# Mutations in a minibinder designed against the KH-like domain of Der

The target was the KH-like domain of the GTPase Der from *Solidesulfovibrio magneticus*.

Target sequence: IRIGTGELNRAMRASLDKHQPPLVNGRRAKFYYLTQAADAPPTFVFFVSDTERVRDSYIKYLENSLRKLFGIATAPVKVVCRASH

Starting binder sequence: SYEERVANYRILLRVLRKDLRKAESMPIEDLEEIIAQIERIEDAVKDSPDAGTKAYKEILKSLKEIRKKFEKVLERRKAQ

All structures and binding outcomes described here were computed, and none was measured.

## 1. Candidate N8S, L16M, E33K

In binder helix 1, N8 hydrogen-bonded to the backbone of target A83, and L16 lay against target Y33. In helix 2, E33 touched target N9 and R10. The calculation disfavored the candidate, and the starting design remained the parent. No reliable complex was predicted. A lysine beside target R10 may have been repelled, although the mutations were not separated.

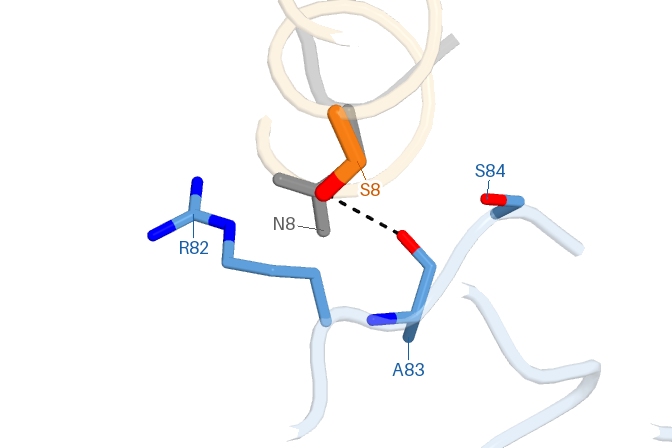
N8S near target R82, A83 and S84, with the old side chain gray, the new one orange and target residues blue. The close-ups each come from a single predicted structure, whose polar contacts are dashed; the discussion ignores those that don't recur across predictions.

## 2. Candidate R5Q, Q37W

Binder R5, in helix 1, hydrogen-bonded to the backbone of target H85. Q37, in helix 2, hydrogen-bonded to target N9, R13 and the Y32 backbone, and touched Y33. This pair was disfavored and dropped. The binder could not be placed with confidence, possibly because tryptophan was too bulky to replace a closely surrounded polar residue. R5Q may also have contributed.

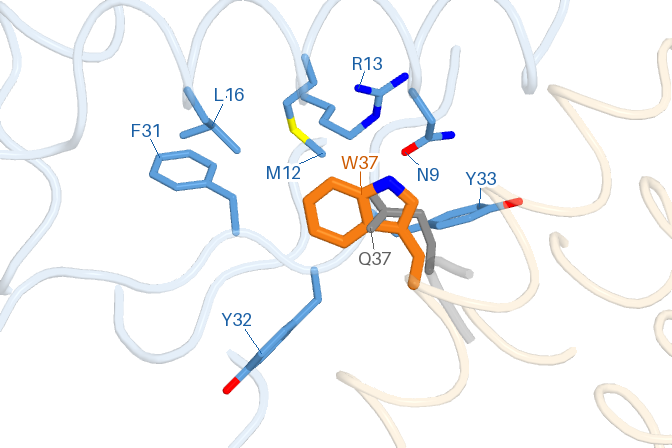
Q37W among target N9, M12, R13, Y32 and Y33.

## 3. Candidate Q37N

Binder Q37, which linked helical N9 and R13 of the target to its strand residues Y32 and Y33, was shortened by one methylene. The calculation strongly favored this candidate, which became the parent. N37 kept the hydrogen bonds to N9 and R13 and lay against both tyrosines, but gave up the bond to the Y32 backbone. Elsewhere, binder R5 and Y9 gained contacts with target S84 and lost some with H85, while E33 reached target R13. The shorter amide probably let the helix seat better while still satisfying its polar partners.

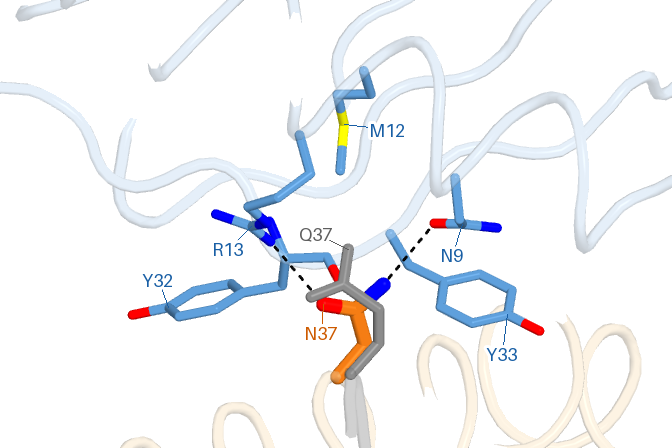
Q37N beside target N9, R13, Y32 and Y33.

## 4. Candidate E24K, E33V, D47E

Binder E33 touched target N9 and R10 and formed a salt bridge with R13. Neither E24 in helix 1 nor D47 in helix 2 had a persistent target contact. The candidate was favored, and all three mutations were carried forward. V33 lost R13 but still rested against N9 and R10, while K24 and E47 stayed clear of the target. A compact nonpolar group may suit the aliphatic stem of R10, but the gain could not be assigned to valine alone.

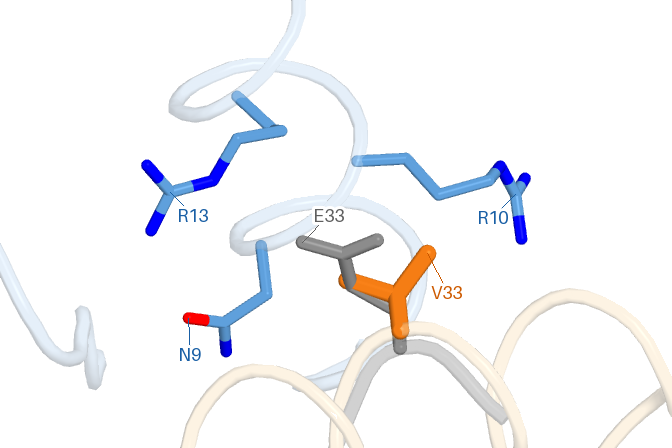
E33V facing target N9, R10 and R13.

## 5. Candidate E3A

E3, near the start of binder helix 1, made no lasting contact with the target. The calculation was indifferent to its replacement, so the parent was retained. A3 was likewise out of contact, and the loss of an interaction between binder R40 and target Y32 had no evident cost.

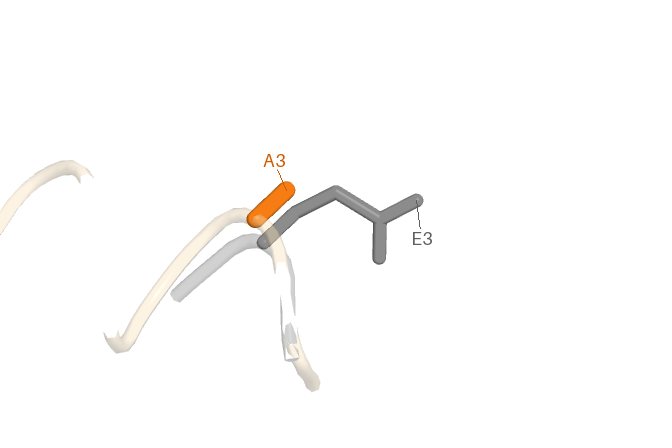
E3A, with no target residue near enough to be drawn.

## 6. Candidate E29Q, I34A, R40H

All three mutations lay in binder helix 2. E29 touched target R10, I34 touched target Y33, and R40 lay against target Y32 and the similarly charged R13. Together they were strongly disfavored and were discarded. Q29 still met R10, but A34 lost the target and H40 only grazed its neighbors. Removing the isoleucine plausibly left a gap beside Y33, though it was not tested alone.

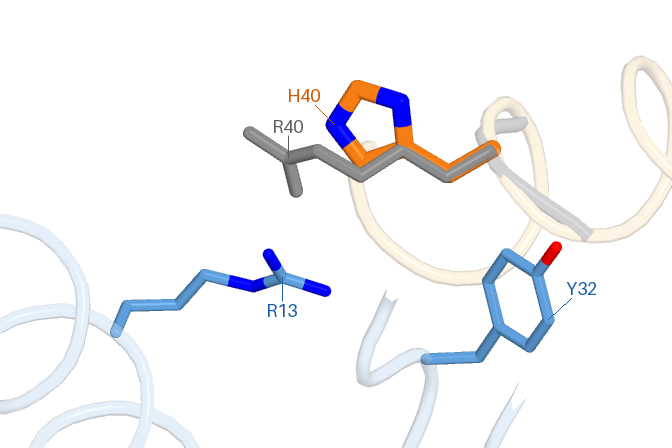
R40H next to target R13 and Y32.

## 7. Candidate Y9W, L12M

In binder helix 1, Y9 touched target S84, and L12 spanned the rings of target Y33 and F47. The calculation disfavored the pair, leaving the parent in place. W9 still met S84, whereas M12 reached only F47, and binder R40 lost target Y32. Branched leucine may fill the space between the rings better than flexible methionine, although an effect of W9 could not be excluded.

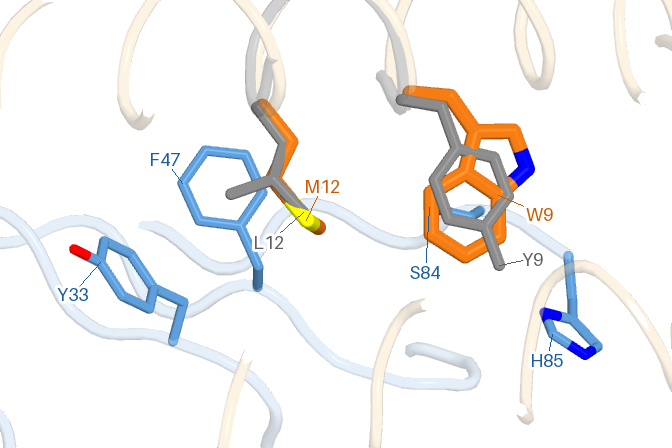
L12M and Y9W with target Y33, F47, S84 and H85.

## 8. Candidate N8W, D30S

Binder N8 hydrogen-bonded to target R82 and the A83 backbone. D30, in helix 2, touched target G6 and formed a salt bridge with R10. Favored by the calculation, this candidate became the new parent. W8 spread across target Y32, F47, R82, A83 and S84 and hydrogen-bonded to the R82 backbone. S30 kept G6 but lost the salt bridge, and binder R5, Y9 and I11 lost contact with target H85, S84 and R82, respectively. The broad surface covered by the indole probably outweighed these losses, though neither mutation was isolated.

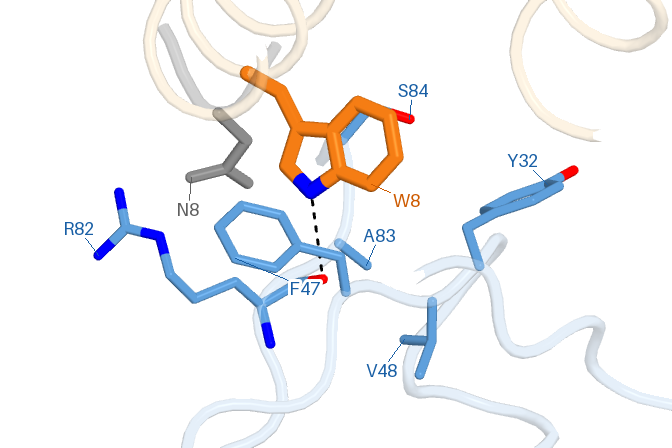
N8W amid target Y32, F47, R82, A83 and S84.

## 9. Candidate V33S

Binder V33 rested against N9 and R10 on the target helix. Serine here was strongly disfavored, and valine was kept. S33 gained a hydrogen bond to the R10 backbone but lost N9. Both valine and the earlier glutamate offered more hydrocarbon surface, which apparently mattered more than the added bond.

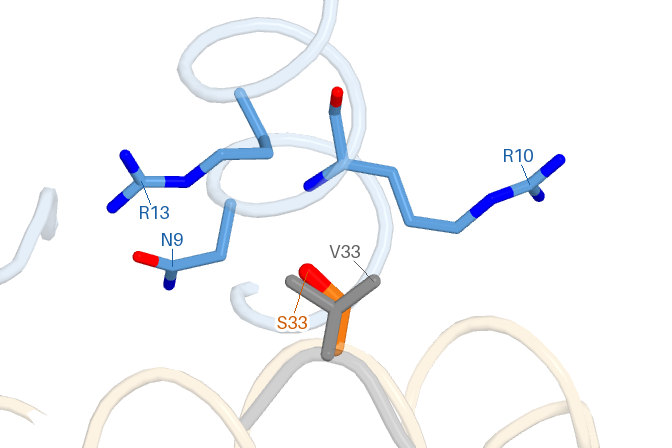
V33S opposite target N9, R10 and R13.

## 10. Candidate R40N

Binder R40 touched target Y32 and held its positive charge near target R13. The mutation was neither favored nor disfavored, and was not adopted. N40 kept Y32 and lost R13. Relief of repulsion may have offset the lost contact, or both may have been unimportant.

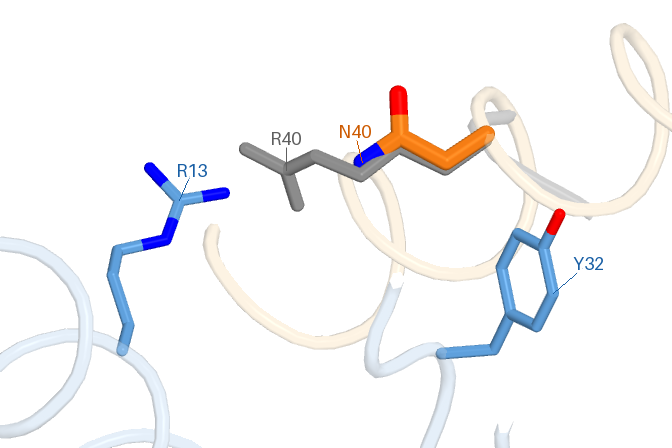
R40N near target R13 and Y32.

## 11. Candidate E4I, L16G

In binder helix 1, E4 had no stable target contact, while L16 lay against target Y33. The calculation weighed heavily against the candidate, which was dropped. No trustworthy binding mode emerged. Glycine was the likelier cause, since it both removes nonpolar contact and tends to destabilize helices.

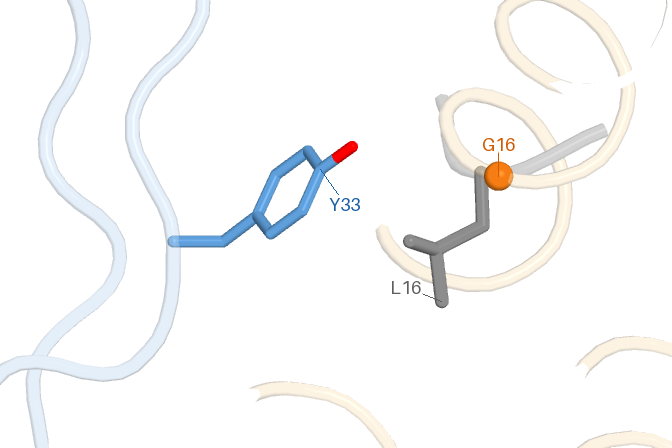
L16G beside target Y33, with the variant superimposed on the parent's pose.

## 12. Candidate E4N, I41F

Binder E4 was free of sustained target contacts, and I41, in helix 2, rested against target Y32. This combination was strongly disfavored, so the parent stood. The position of the binder became uncertain. A rigid phenyl ring may not have fitted the space occupied by isoleucine, although E4N could have contributed.

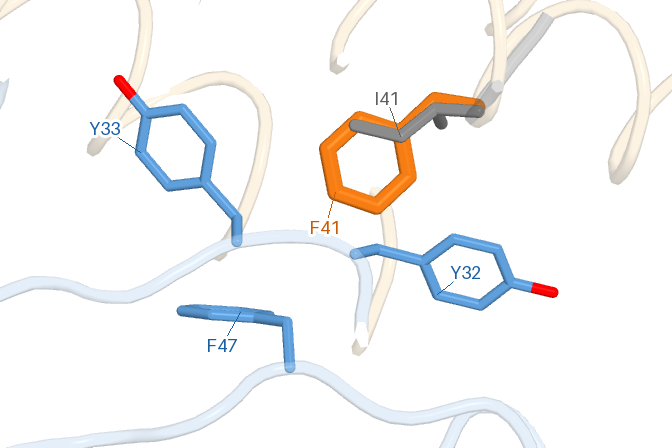
I41F near target Y32, Y33 and F47.

## 13. Candidate I11L

I11, in binder helix 1, touched F47 on a target strand. Leucine left the calculated outcome essentially unchanged and was not carried forward. L11 kept F47 and also reached target R82, suggesting that the branching of this side chain mattered little.

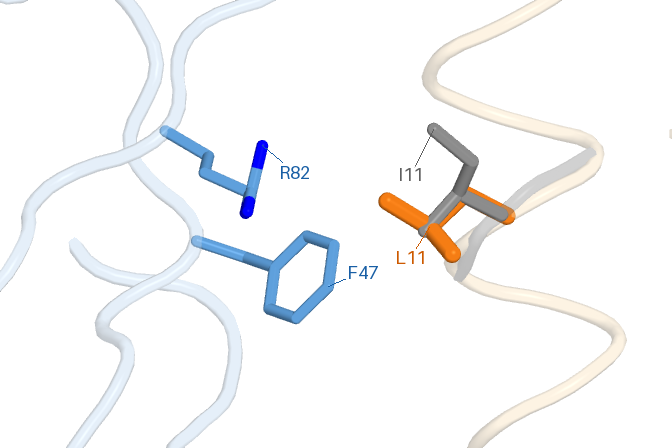
I11L with target F47 and R82.

## 14. Candidate I11F

The same binder isoleucine, adjoining target F47, was replaced with phenylalanine. The calculation showed no preference, and I11 stayed. Like leucine, F11 touched target F47 and R82. The position seemed to have room for varied hydrophobic residues without rewarding extra size.

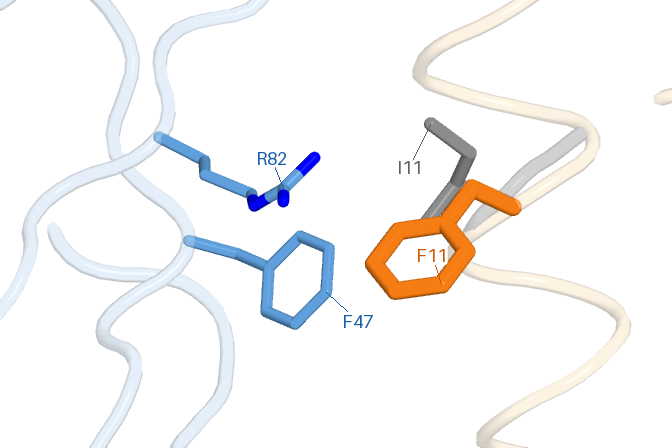
I11F with target F47 and R82.

## 15. Candidate S1N, E29Q

Binder S1, in the terminal loop, had no regular target contact, and E29 touched target R10. The candidate was on a par with the parent, which was retained. N1 remained out of contact and Q29 still met R10. The charge at position 29 thus appeared dispensable, making I34A or R40H the likelier liability in candidate 6.

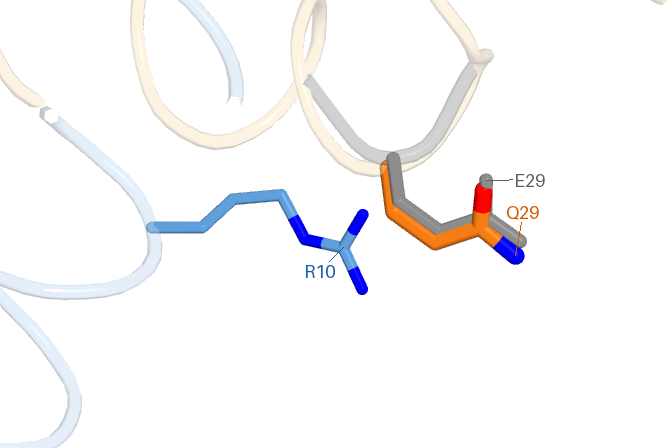
E29Q alongside target R10.

## 16. Candidate E4Q, L16N

Binder E4 did not consistently touch the target, whereas L16 adjoined the ring of target Y33. The pair was strongly disfavored by the calculation and set aside. No dependable complex was obtained. Asparagine probably made a poor substitute for leucine against the ring. However, every mutation of L16 came with others, and every mutation of E4 was also in a disfavored candidate.

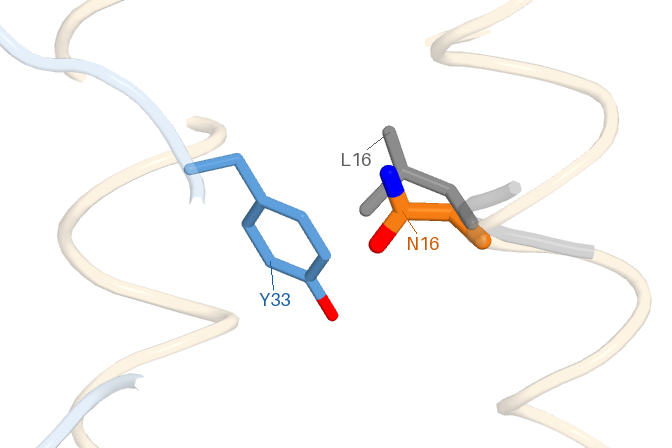
L16N beside target Y33, with the variant overlaid on the parent's pose.

## 17. Candidate D19Y, R40D

D19, in binder helix 1, hydrogen-bonded to target T5 and Y33, while R40 touched target R13 and Y32. The calculation strongly disfavored these mutations, and neither was kept. The binder had no well-defined placement. Because position 40 had tolerated asparagine, suspicion fell mainly on Y19, which replaced a small hydrogen-bond acceptor with a bulky ring.

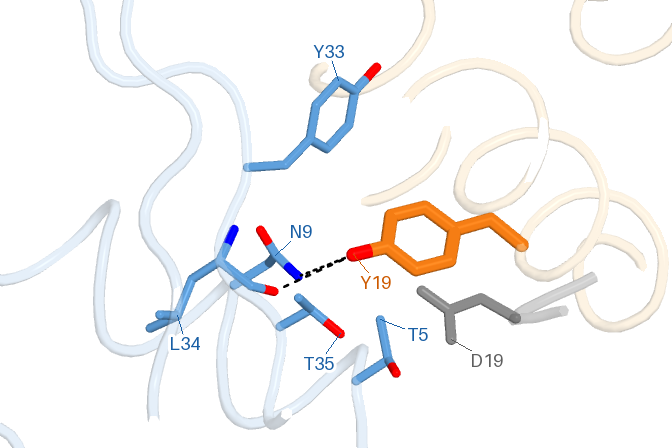
D19Y among target T5, N9, Y33, L34 and T35.

## 18. Candidate N37G

Binder N37 hydrogen-bonded to target N9 and R13 and touched Y32. Removing its side chain was disfavored, and asparagine was retained. G37 lost the hydrogen bonds and made only marginal contact with Y32. The benefit of Q37N therefore probably reflected a well-fitted amide as well as reduced bulk.

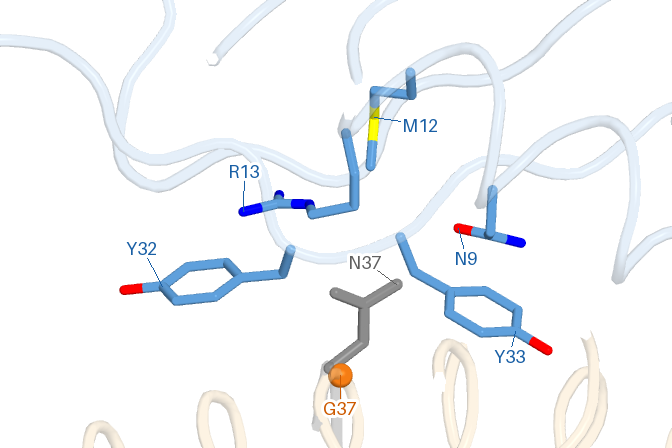
N37G near target N9, R13, Y32 and Y33.

## 19. Candidate S1A, R5K, L12Q

Binder S1 was not engaged with the target, R5 touched target S84, and L12 bridged target Y33 and F47. The candidate was strongly disfavored and was not adopted. Its docking could not be predicted reliably. A polar glutamine between the aromatic rings was the most plausible cause, though the other mutations may have played a part.

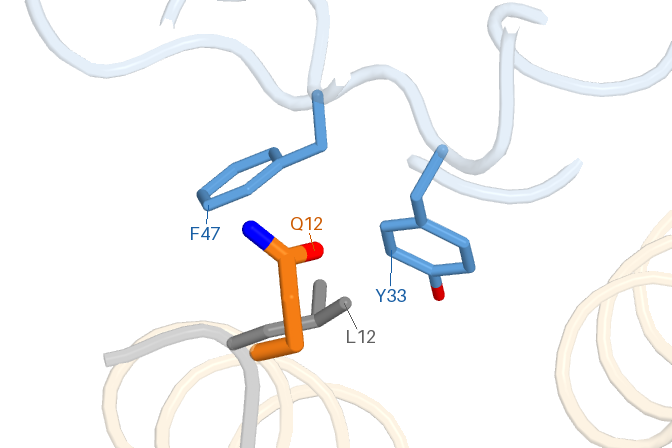
L12Q near target Y33 and F47, with the variant superimposed on the parent's pose.

## Final design and target preferences

Candidate 8 was the best overall, carrying N8W, E24K, D30S, E33V, Q37N and D47E. The calculation strongly favored it over the starting design, and its interface was predicted with confidence.

Final binder sequence: SYEERVAWYRILLRVLRKDLRKAKSMPIESLEVIIANIERIEDAVKESPDAGTKAYKEILKSLKEIRKKFEKVLERRKAQ

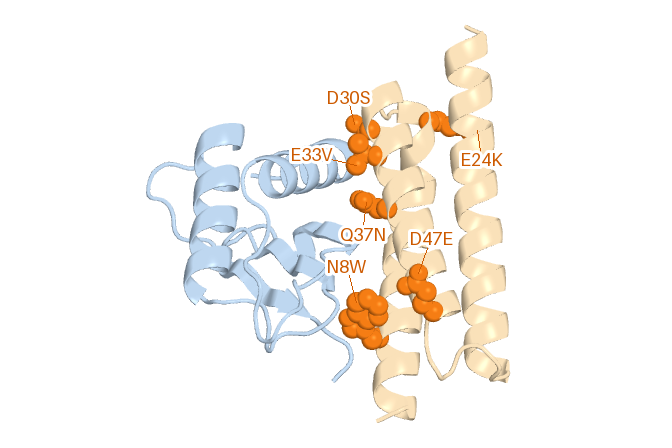
The final complex, with the target pale blue, the binder pale orange and side chains that differ from the start shown as orange spheres.

The predictions favored nonpolar coverage of the target's aromatic strand residues Y32, Y33 and F47. Binder W8 supplied a large ring that extended to target R82–S84, with L12, L16, I34 and I41 providing aliphatic contacts, although these positions were changed only in combinations. Binder V15, against target Y33 and T35, and A44, against target Y32, were never varied.

Along the target helix, the clearest preferences were for a short amide at binder position 37, bonding to target N9 and R13, and for valine over serine at position 33. Binder D19, bonding to target T5 and Y33, also appeared worth preserving. Salt bridges to the target arginines seemed dispensable, and binder positions 3, 11, 29 and 40 tolerated some substitution.

The predictions argued against glycine at binder position 37 and serine at 33. Less directly, they also argued against bulky rings at 19, 37 or 41, lysine at 33, and smaller or polar replacements at 12, 16 and 34.